# Side-chain swaps in a minibinder against a Rad51-like protein

The binder covered a helical surface of its target, a rosid protein containing a DNA recombination and repair protein Rad51-like C-terminal domain. On that surface, alanines and larger nonpolar side chains lay among arginines and other polar residues.

Target sequence: MTERFFPTKPSSGGGGNHRRDNLTLLSGPITSGKTSLLFQFAINLATASHVVFICHRKRIESNPPFLSQGLDPSSDAFNRIQMKYVDDDEGLRNYFAAFHLHLHLPAAVVIDDFGDYFTQSNSRTLMNSRARDMAMVRTLALCHNAIVHANKKATCELVLSETSSGDSPRSLFIYKRWIPSIFIIKGSV

Starting minibinder, 66 residues: DIEDIIEEIYKLLKKYFDKNESEEEFEYLILLLMDVVNALAEFGFDPGDIDEIEEYIDEVVEVYFA

Predicted complex (target, then binder):
Amino acid sequence: MTERFFPTKPSSGGGGNHRRDNLTLLSGPITSGKTSLLFQFAINLATASHVVFICHRKRIESNPPFLSQGLDPSSDAFNRIQMKYVDDDEGLRNYFAAFHLHLHLPAAVVIDDFGDYFTQSNSRTLMNSRARDMAMVRTLALCHNAIVHANKKATCELVLSETSSGDSPRSLFIYKRWIPSIFIIKGSV
Amino acid sequence: DIEDIIEEIYKLLKKYFDKNESEEEFEYLILLLMDVVNALAEFGFDPGDIDEIEEYIDEVVEVYFA
Repeated sequence: MTERFFPTKPSSGGGGNHRRDNLTLLSGPITSGKTSLLFQFAINLATASHVVFICHRKRIESNPPFLSQGLDPSSDAFNRIQMKYVDDDEGLRNYFAAFHLHLHLPAAVVIDDFGDYFTQSNSRTLMNSRARDMAMVRTLALCHNAIVHANKKATCELVLSETSSGDSPRSLFIYKRWIPSIFIIKGSV
Repeated sequence: DIEDIIEEIYKLLKKYFDKNESEEEFEYLILLLMDVVNALAEFGFDPGDIDEIEEYIDEVVEVYFA
């Protein structure tokens, strides 16, 4: 079970027609181990490729990613994972607005707890659902268009995670506009 | 009215591409901004709030050319 990877279907002329399967969302409850799954995905790719792993700085300092119960013995893969700390949704937009400046594209960009960027930005202010959805639209459109544009030159995947609250319908409508592959994790084993 | 907003986006972006800039970069930014406007309309927001669109354009374009 823990050796799962996030497959991108080969574009061998299957169902999706024009769709690129380079964008993936992993959605599940808090206790689903999403961060460990994203790390495992990154390690698997980093055996041969450069990977960018985006997370919130406070998250790493307070709750280091759970790496692993006897997983990957290869230490060389860790050297190919570039950790990037981004504190808010504006930082995500700045990263992707400048994505064209990369001389060598990563094989993947992984964003841990992507959904939290739209709730934690309101440390004292309750963000209404309109403002949250607007920020998500602006951020997802930029992420999607930057990755699709970069894929004209080299393969680059985007993998996001988000915590489901047990009520997923609204957020999923927004994600589905830009993310063709959505995997739902059942929480408790 | 979606077409009117897209025309305004085109005019706004033209201000940043006053010189002989790359046509590919202009096309990329136009497509990105059209995607945002279309998505806002699909989700029931009023895409006619041009001030919010201008703020987004400024945010993205300023970083894009930094």

The binder's second helix ran from the target's His149 past Asn145 to Arg177 and Trp178, while its third helix lay along the target's Arg138, Arg93 and Ala97. All structures and effects on binding described here were computed, not measured. Each design was made from the incumbent, meaning the best design up to that point, and compared with it. Swaps always refer to binder positions.

## 1. Y64F

Y64F, in the loop near the binder's C terminus, ranked better than the starting design and became the incumbent. Tyrosine and phenylalanine both rested against the target's His100 and hydrogen-bonded to it through the binder's backbone, so neither interaction needed the hydroxyl. Elsewhere, binder Glu59 lost its salt bridge to target Arg138. These contacts did not explain the gain.

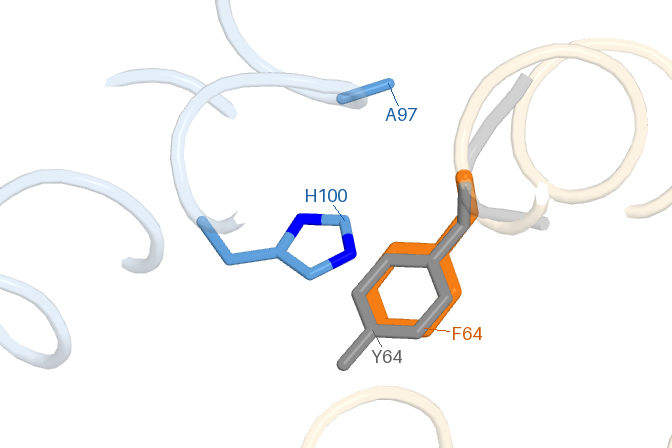
Y64F, with the old side chain in gray, the new one in orange, and the target's Ala97 and His100 in blue. Here and below, any dashes link polar atoms that lie close in one sampled model; some don't hold up in repeat predictions, and the text doesn't count them.

## 2. L32I and V36A

Together, L32I and V36A in the second helix were predicted to improve binding, and both were carried forward. Binder Leu32 had touched the target's Ala141, Leu142 and Asn145, whereas isoleucine met only Leu142. Binder Val36 had grazed target Val137 and Ala141, and alanine settled against Arg138.

The binder's Tyr28, Leu31 and Asp35 gained contact with target His100, Asn145 and Ala141, respectively, although Tyr28 left target Ala146 and binder Glu24 left target His149. A trimmer helix face may have seated more comfortably, but neither swap was tested alone.

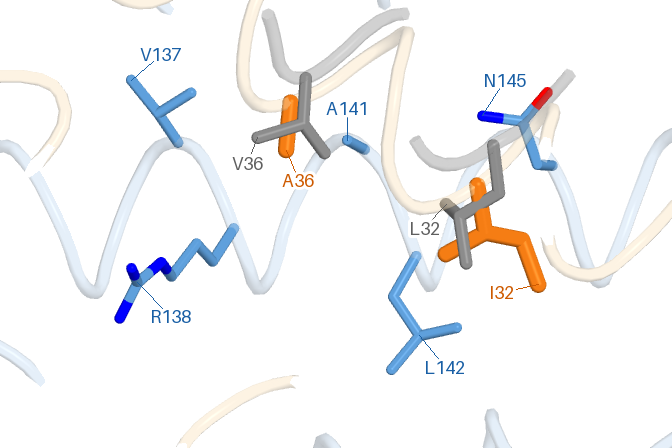
L32I and V36A beside the target's Val137, Arg138, Ala141, Leu142 and Asn145.

## 3. F45Y and D58K

With F45Y and D58K, predicted binding was essentially unchanged, and the incumbent stayed. In the loop after the second helix, binder Phe45 had lain against the target's Asp133, Val137, Arg170 and Ile174. Tyrosine leaned on target Arg130 and Asp133 and hydrogen-bonded to Asp133 and Arg170, while binder Asp46 lost its salt bridge to Arg130. Position 58, in the third helix, had no lasting contact with the target in either form. Gains and losses may have roughly cancelled.

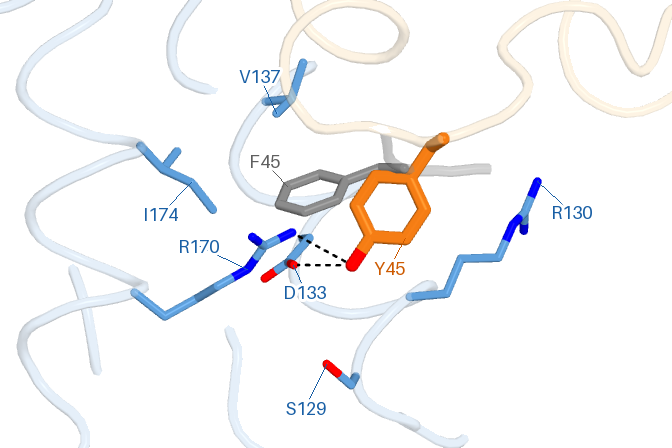
F45Y among the target's Arg130, Asp133, Val137, Arg170 and Ile174.

## 4. D35S

D35S, in the second helix, was computed to be highly unfavorable and was dropped. The aspartate had touched target Ala141, hydrogen-bonded to Asn145 and Trp178, and formed a salt bridge with Arg177. Serine kept only the bond to Asn145. Being shorter and neutral, it probably could not replace a carboxylate that both accepted hydrogen bonds and balanced the arginine's charge.

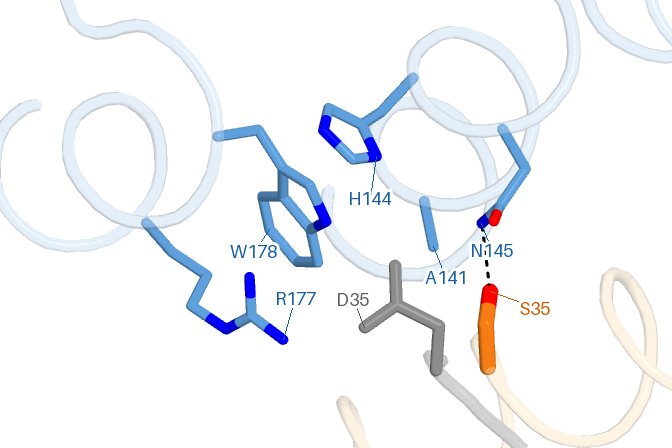
D35S with the target's Ala141, Asn145, Arg177 and Trp178.

## 5. F64L

Predicted binding was weaker with F64L, so the C-terminal loop kept its phenylalanine. Leucine only skimmed the target's Ala97, Ala98, His100 and Leu101, and the backbone hydrogen bond to His100 disappeared. A flat aromatic ring may suit the histidine better than a branched side chain, and may also hold the backbone in position to bond.

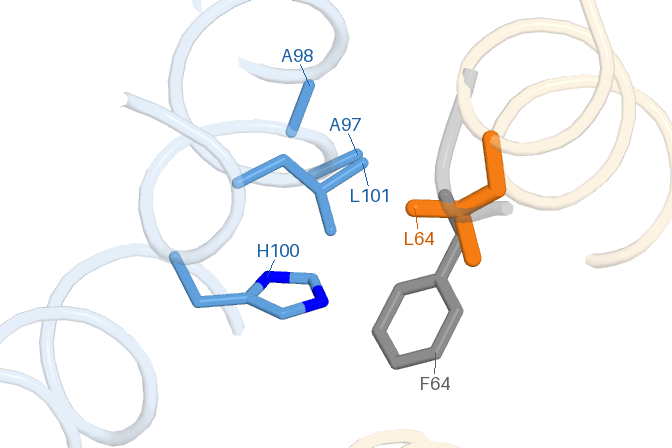
F64L near the target's Ala97, Ala98, His100 and Leu101.

## 6. Y28E, E42L and F43L

The design combining Y28E, E42L and F43L, all in the second helix, ranked far worse and was set aside. In the incumbent, binder Tyr28 lay against target His100, Asn145 and His149, and binder Glu42 paired with target Arg177. Binder Phe43 sat among the target's Val137, Phe173, Ile174, Arg177 and Trp178.

The variant could not be placed reliably on the target, leaving its contacts unknown. Removing two rings and a complementary charge plausibly cost a great deal, but each swap's share was unresolved.

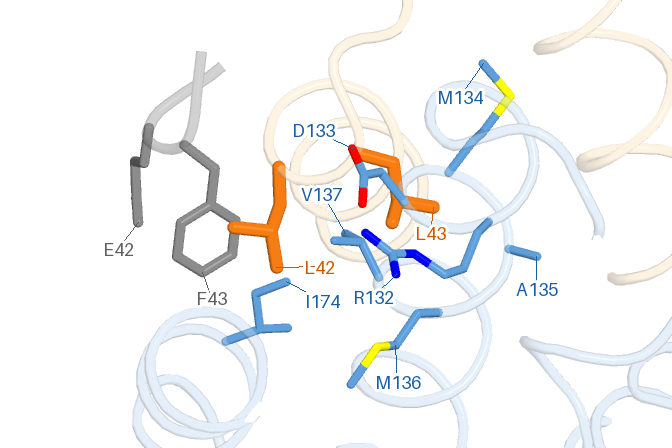
F43L and E42L, with the variant overlaid on the earlier design's pose, near the target's Asp133, Met134, Val137 and Ile174.

## 7. E42K, D46A and Y56R

E42K, D46A and Y56R were jointly predicted to impair binding severely, and none was kept. The binder's Glu42, in the second helix, and Asp46, in the following loop, had formed salt bridges with target Arg177 and Arg130, respectively. Binder Tyr56, in the third helix, had rested on target Arg93 and Arg138.

No trustworthy bound arrangement emerged. All three swaps made the binder more positive opposite arginines, so poorer charge matching was a likely cause, perhaps compounded by loss of the ring.

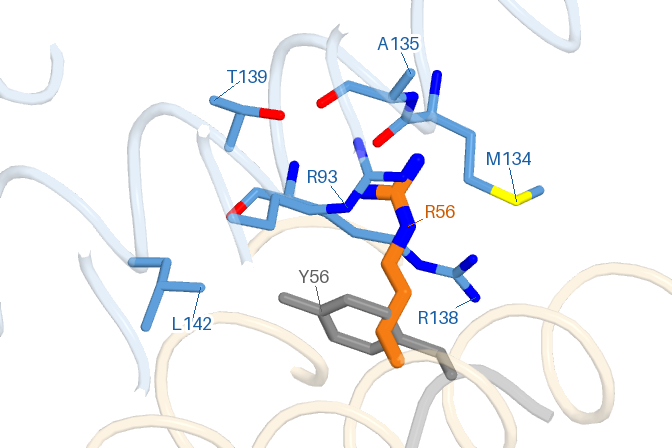
Y56R, with the variant superimposed on the earlier design's pose, near the target's Arg93, Met134, Arg138 and Leu142.

## 8. E21G, A39G and F45Y

The combination of E21G, A39G and F45Y was computed to be favorable, and all three entered the incumbent. Loop position 21 made no persistent contact before or after. In the second helix, binder Ala39 had touched target Trp178, while glycine only brushed Trp178 and Val137. Binder Tyr45 again hydrogen-bonded to target Asp133 and Arg170, and binder Asp46 again lost target Arg130.

Elsewhere, binder Asp35 closed against target Trp178, and binder Glu52 gained contact with target Met134 and a backbone hydrogen bond to Arg138. Glycine at 39 may have permitted a closer fit. F45Y had brought no net gain alongside D58K, and no single swap could be credited here.

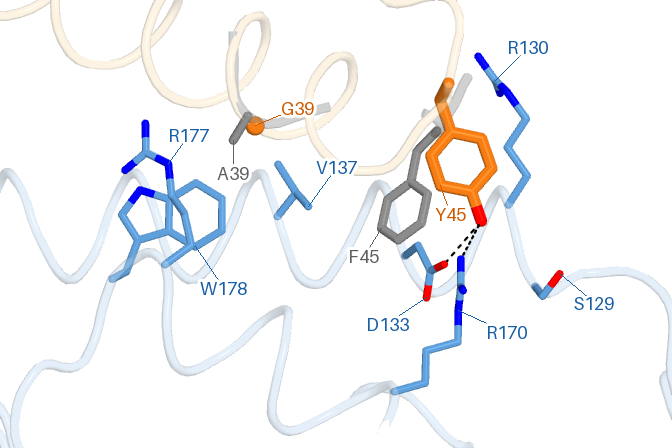
F45Y and A39G with the target's Arg130, Asp133, Val137, Arg170 and Trp178.

## 9. V63L

V63L, in the third helix, made predicted binding much weaker and was discarded. Valine had fitted against the target's Asn94, Ala97 and Ala98, but leucine retained only Asn94. Since both side chains are nonpolar, the likely problem was shape: the longer leucine seemed unable to settle onto the small alanines.

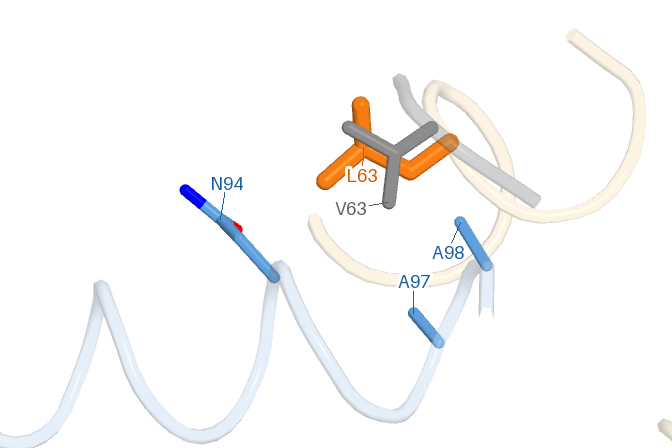
V63L opposite the target's Asn94, Ala97 and Ala98.

## 10. E59Q and V63Y

E59Q with V63Y, both in the third helix, ranked worse, leaving the incumbent in place. Binder Glu59 had formed a salt bridge with target Arg93 while lying against the like-charged Glu90. Glutamine exchanged that bridge for hydrogen bonds to target Arg93, Asn94 and the backbone of Glu90. Tyrosine at 63, like leucine before it, kept target Asn94 but lost Ala97 and Ala98. The missing charge pair, the bulky ring or both could have been responsible.

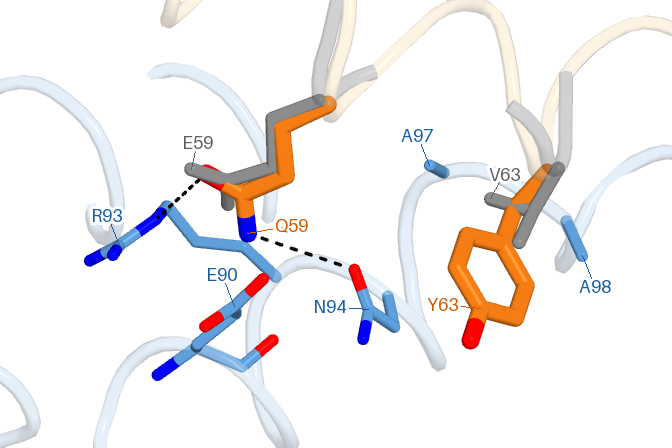
E59Q and V63Y alongside the target's Glu90, Arg93, Asn94, Ala97 and Ala98.

## 11. E59R

On its own, E59R was computed to be strongly unfavorable and was not retained. The arginine formed a salt bridge with target Glu90 in place of glutamate's bridge to Arg93. Farther along the third helix, binder Glu52 lost its interactions with target Arg130, Met134 and Arg138. Reversing the charge relieved an apparent repulsion, but it may have created another with target Arg93 and disturbed the helix's seating.

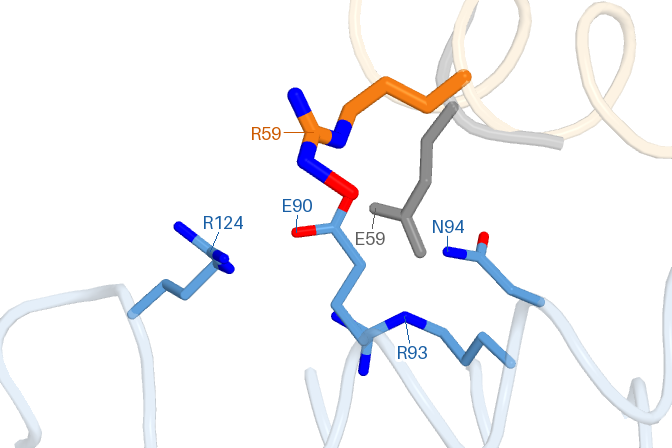
E59R near the target's Glu90, Arg93, Asn94 and Arg124.

## 12. L40S and V63R

The pair L40S and V63R ranked far worse and went no further. In the second helix, binder Leu40 had covered target Met134 and Val137, which serine scarcely reached. Arginine at 63 held none of valine's contacts with target Asn94, Ala97 and Ala98.

The binder also shifted, bringing its Ile5 and Glu8 to target Arg138 while its Ala36 left that residue. Putting polar side chains at two nonpolar contact sites probably undermined the earlier fit, though their effects were not separated.

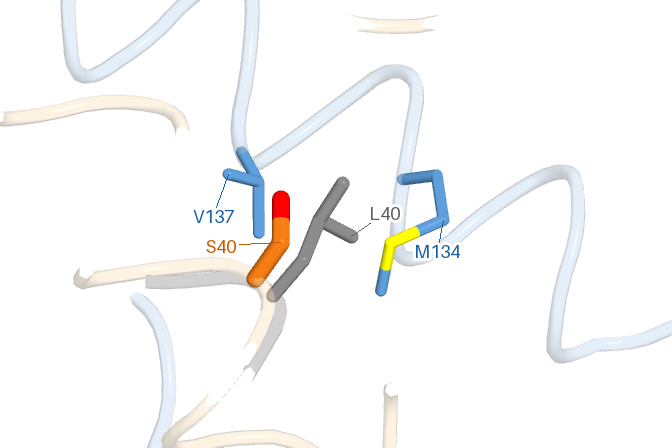
L40S beside the target's Met134 and Val137.

## 13. F43L and E59T

Predicted binding was far weaker with F43L and E59T, and the incumbent stood. Leucine at 43 still met the target's Phe173 and Ile174 but lost Val137, Arg177 and Trp178, suggesting that it could not span the pocket as the ring had. Threonine at 59 did not consistently reach the target, so the salt bridge to target Arg93 vanished. Either loss could have contributed.

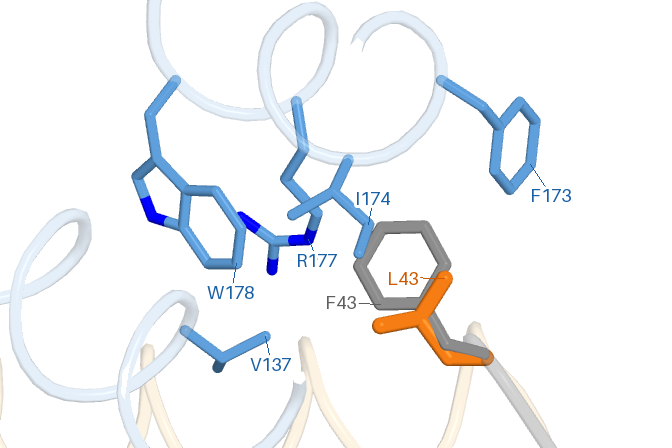
F43L among the target's Val137, Phe173, Ile174, Arg177 and Trp178.

## 14. A36S, G39Q and L40T

A36S, G39Q and L40T, along the second helix, were predicted to impair binding greatly and were left behind. Serine at 36 preserved contact with target Arg138, while threonine at 40 kept target Met134 but lost Val137. Glutamine at 39 pressed against target Arg177 and Trp178 and hydrogen-bonded to Arg177, which lost its salt bridge to binder Glu42. Added polarity, or extra bulk at 39, may have outweighed the new bond.

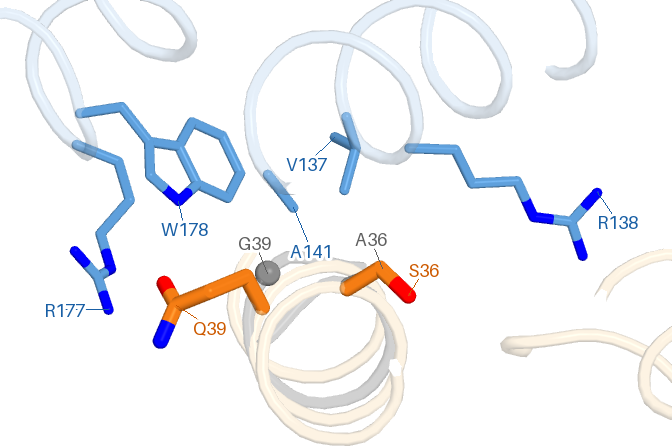
A36S and G39Q with the target's Val137, Arg138, Ala141, Arg177 and Trp178.

## 15. E52T

E52T, in the third helix, was computed to be unfavorable, so glutamate remained. It had made a salt bridge with target Arg130, touched Met134 and bonded through its own backbone to Arg138. Threonine offered only a hydrogen bond to Arg138, presumably lacking the reach and charge for the rest.

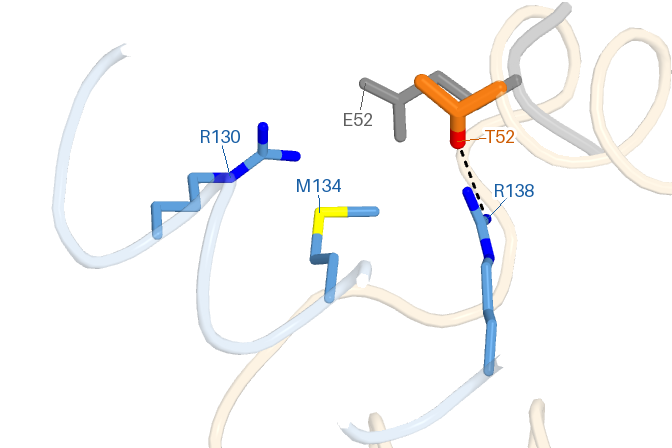
E52T facing the target's Arg130, Met134 and Arg138.

## 16. V63L and F64I

V63L and F64I together ranked much worse and were not adopted. Leucine at 63 touched target Arg93, Asn94 and Ala97 but missed Ala98. Isoleucine at 64 touched target Ala97 and His100 without the backbone hydrogen bond. V63L alone had already carried a large predicted penalty, so the contribution of F64I was uncertain.

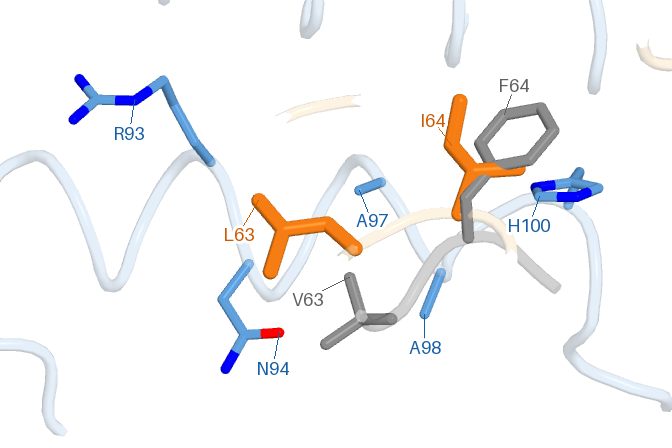
V63L and F64I against the target's Arg93, Asn94, Ala97, Ala98 and His100.

## The final design and the target's preferences

Design 8 was the best overall, carrying E21G, L32I, V36A, A39G, F45Y and Y64F. It ranked far better than the starting design, and its interface was predicted with confidence.

Final sequence: DIEDIIEEIYKLLKKYFDKNGSEEEFEYLILILMDAVNGLAEFGYDPGDIDEIEEYIDEVVEVFFA

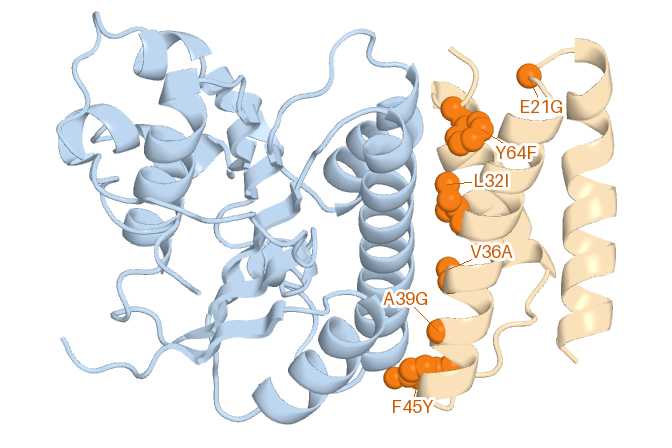
The whole final complex, with the target in pale blue, the binder in pale orange and the side chains that differ from the start as orange spheres.

The predictions favored acidic binder residues opposite the target's arginines. Single swaps supported Asp35 facing target Arg177, Glu52 facing target Arg130, and Glu59 facing target Arg93 despite the nearby Glu90. They also favored a compact valine at 63 over target Ala97 and Ala98, and phenylalanine at 64 against target His100.

Evidence from combined swaps was less direct. It pointed to binder Phe43 in the pocket by target Phe173 and Trp178, binder Leu40 over target Met134 and Val137, tyrosines at binder positions 28 and 56, and glutamate at 42. Isoleucine at 32, small residues at 36 and 39, and a hydrogen-bonding tyrosine at 45 belonged to favorable combinations.

The predictions argued against positive charge facing the arginines, larger side chains at 63, leucine in place of the interface phenylalanines, and polar residues on the nonpolar contact face. They favored preserving fit and charge matching across both helices, since a new hydrogen bond or salt bridge often failed to make up for what was lost.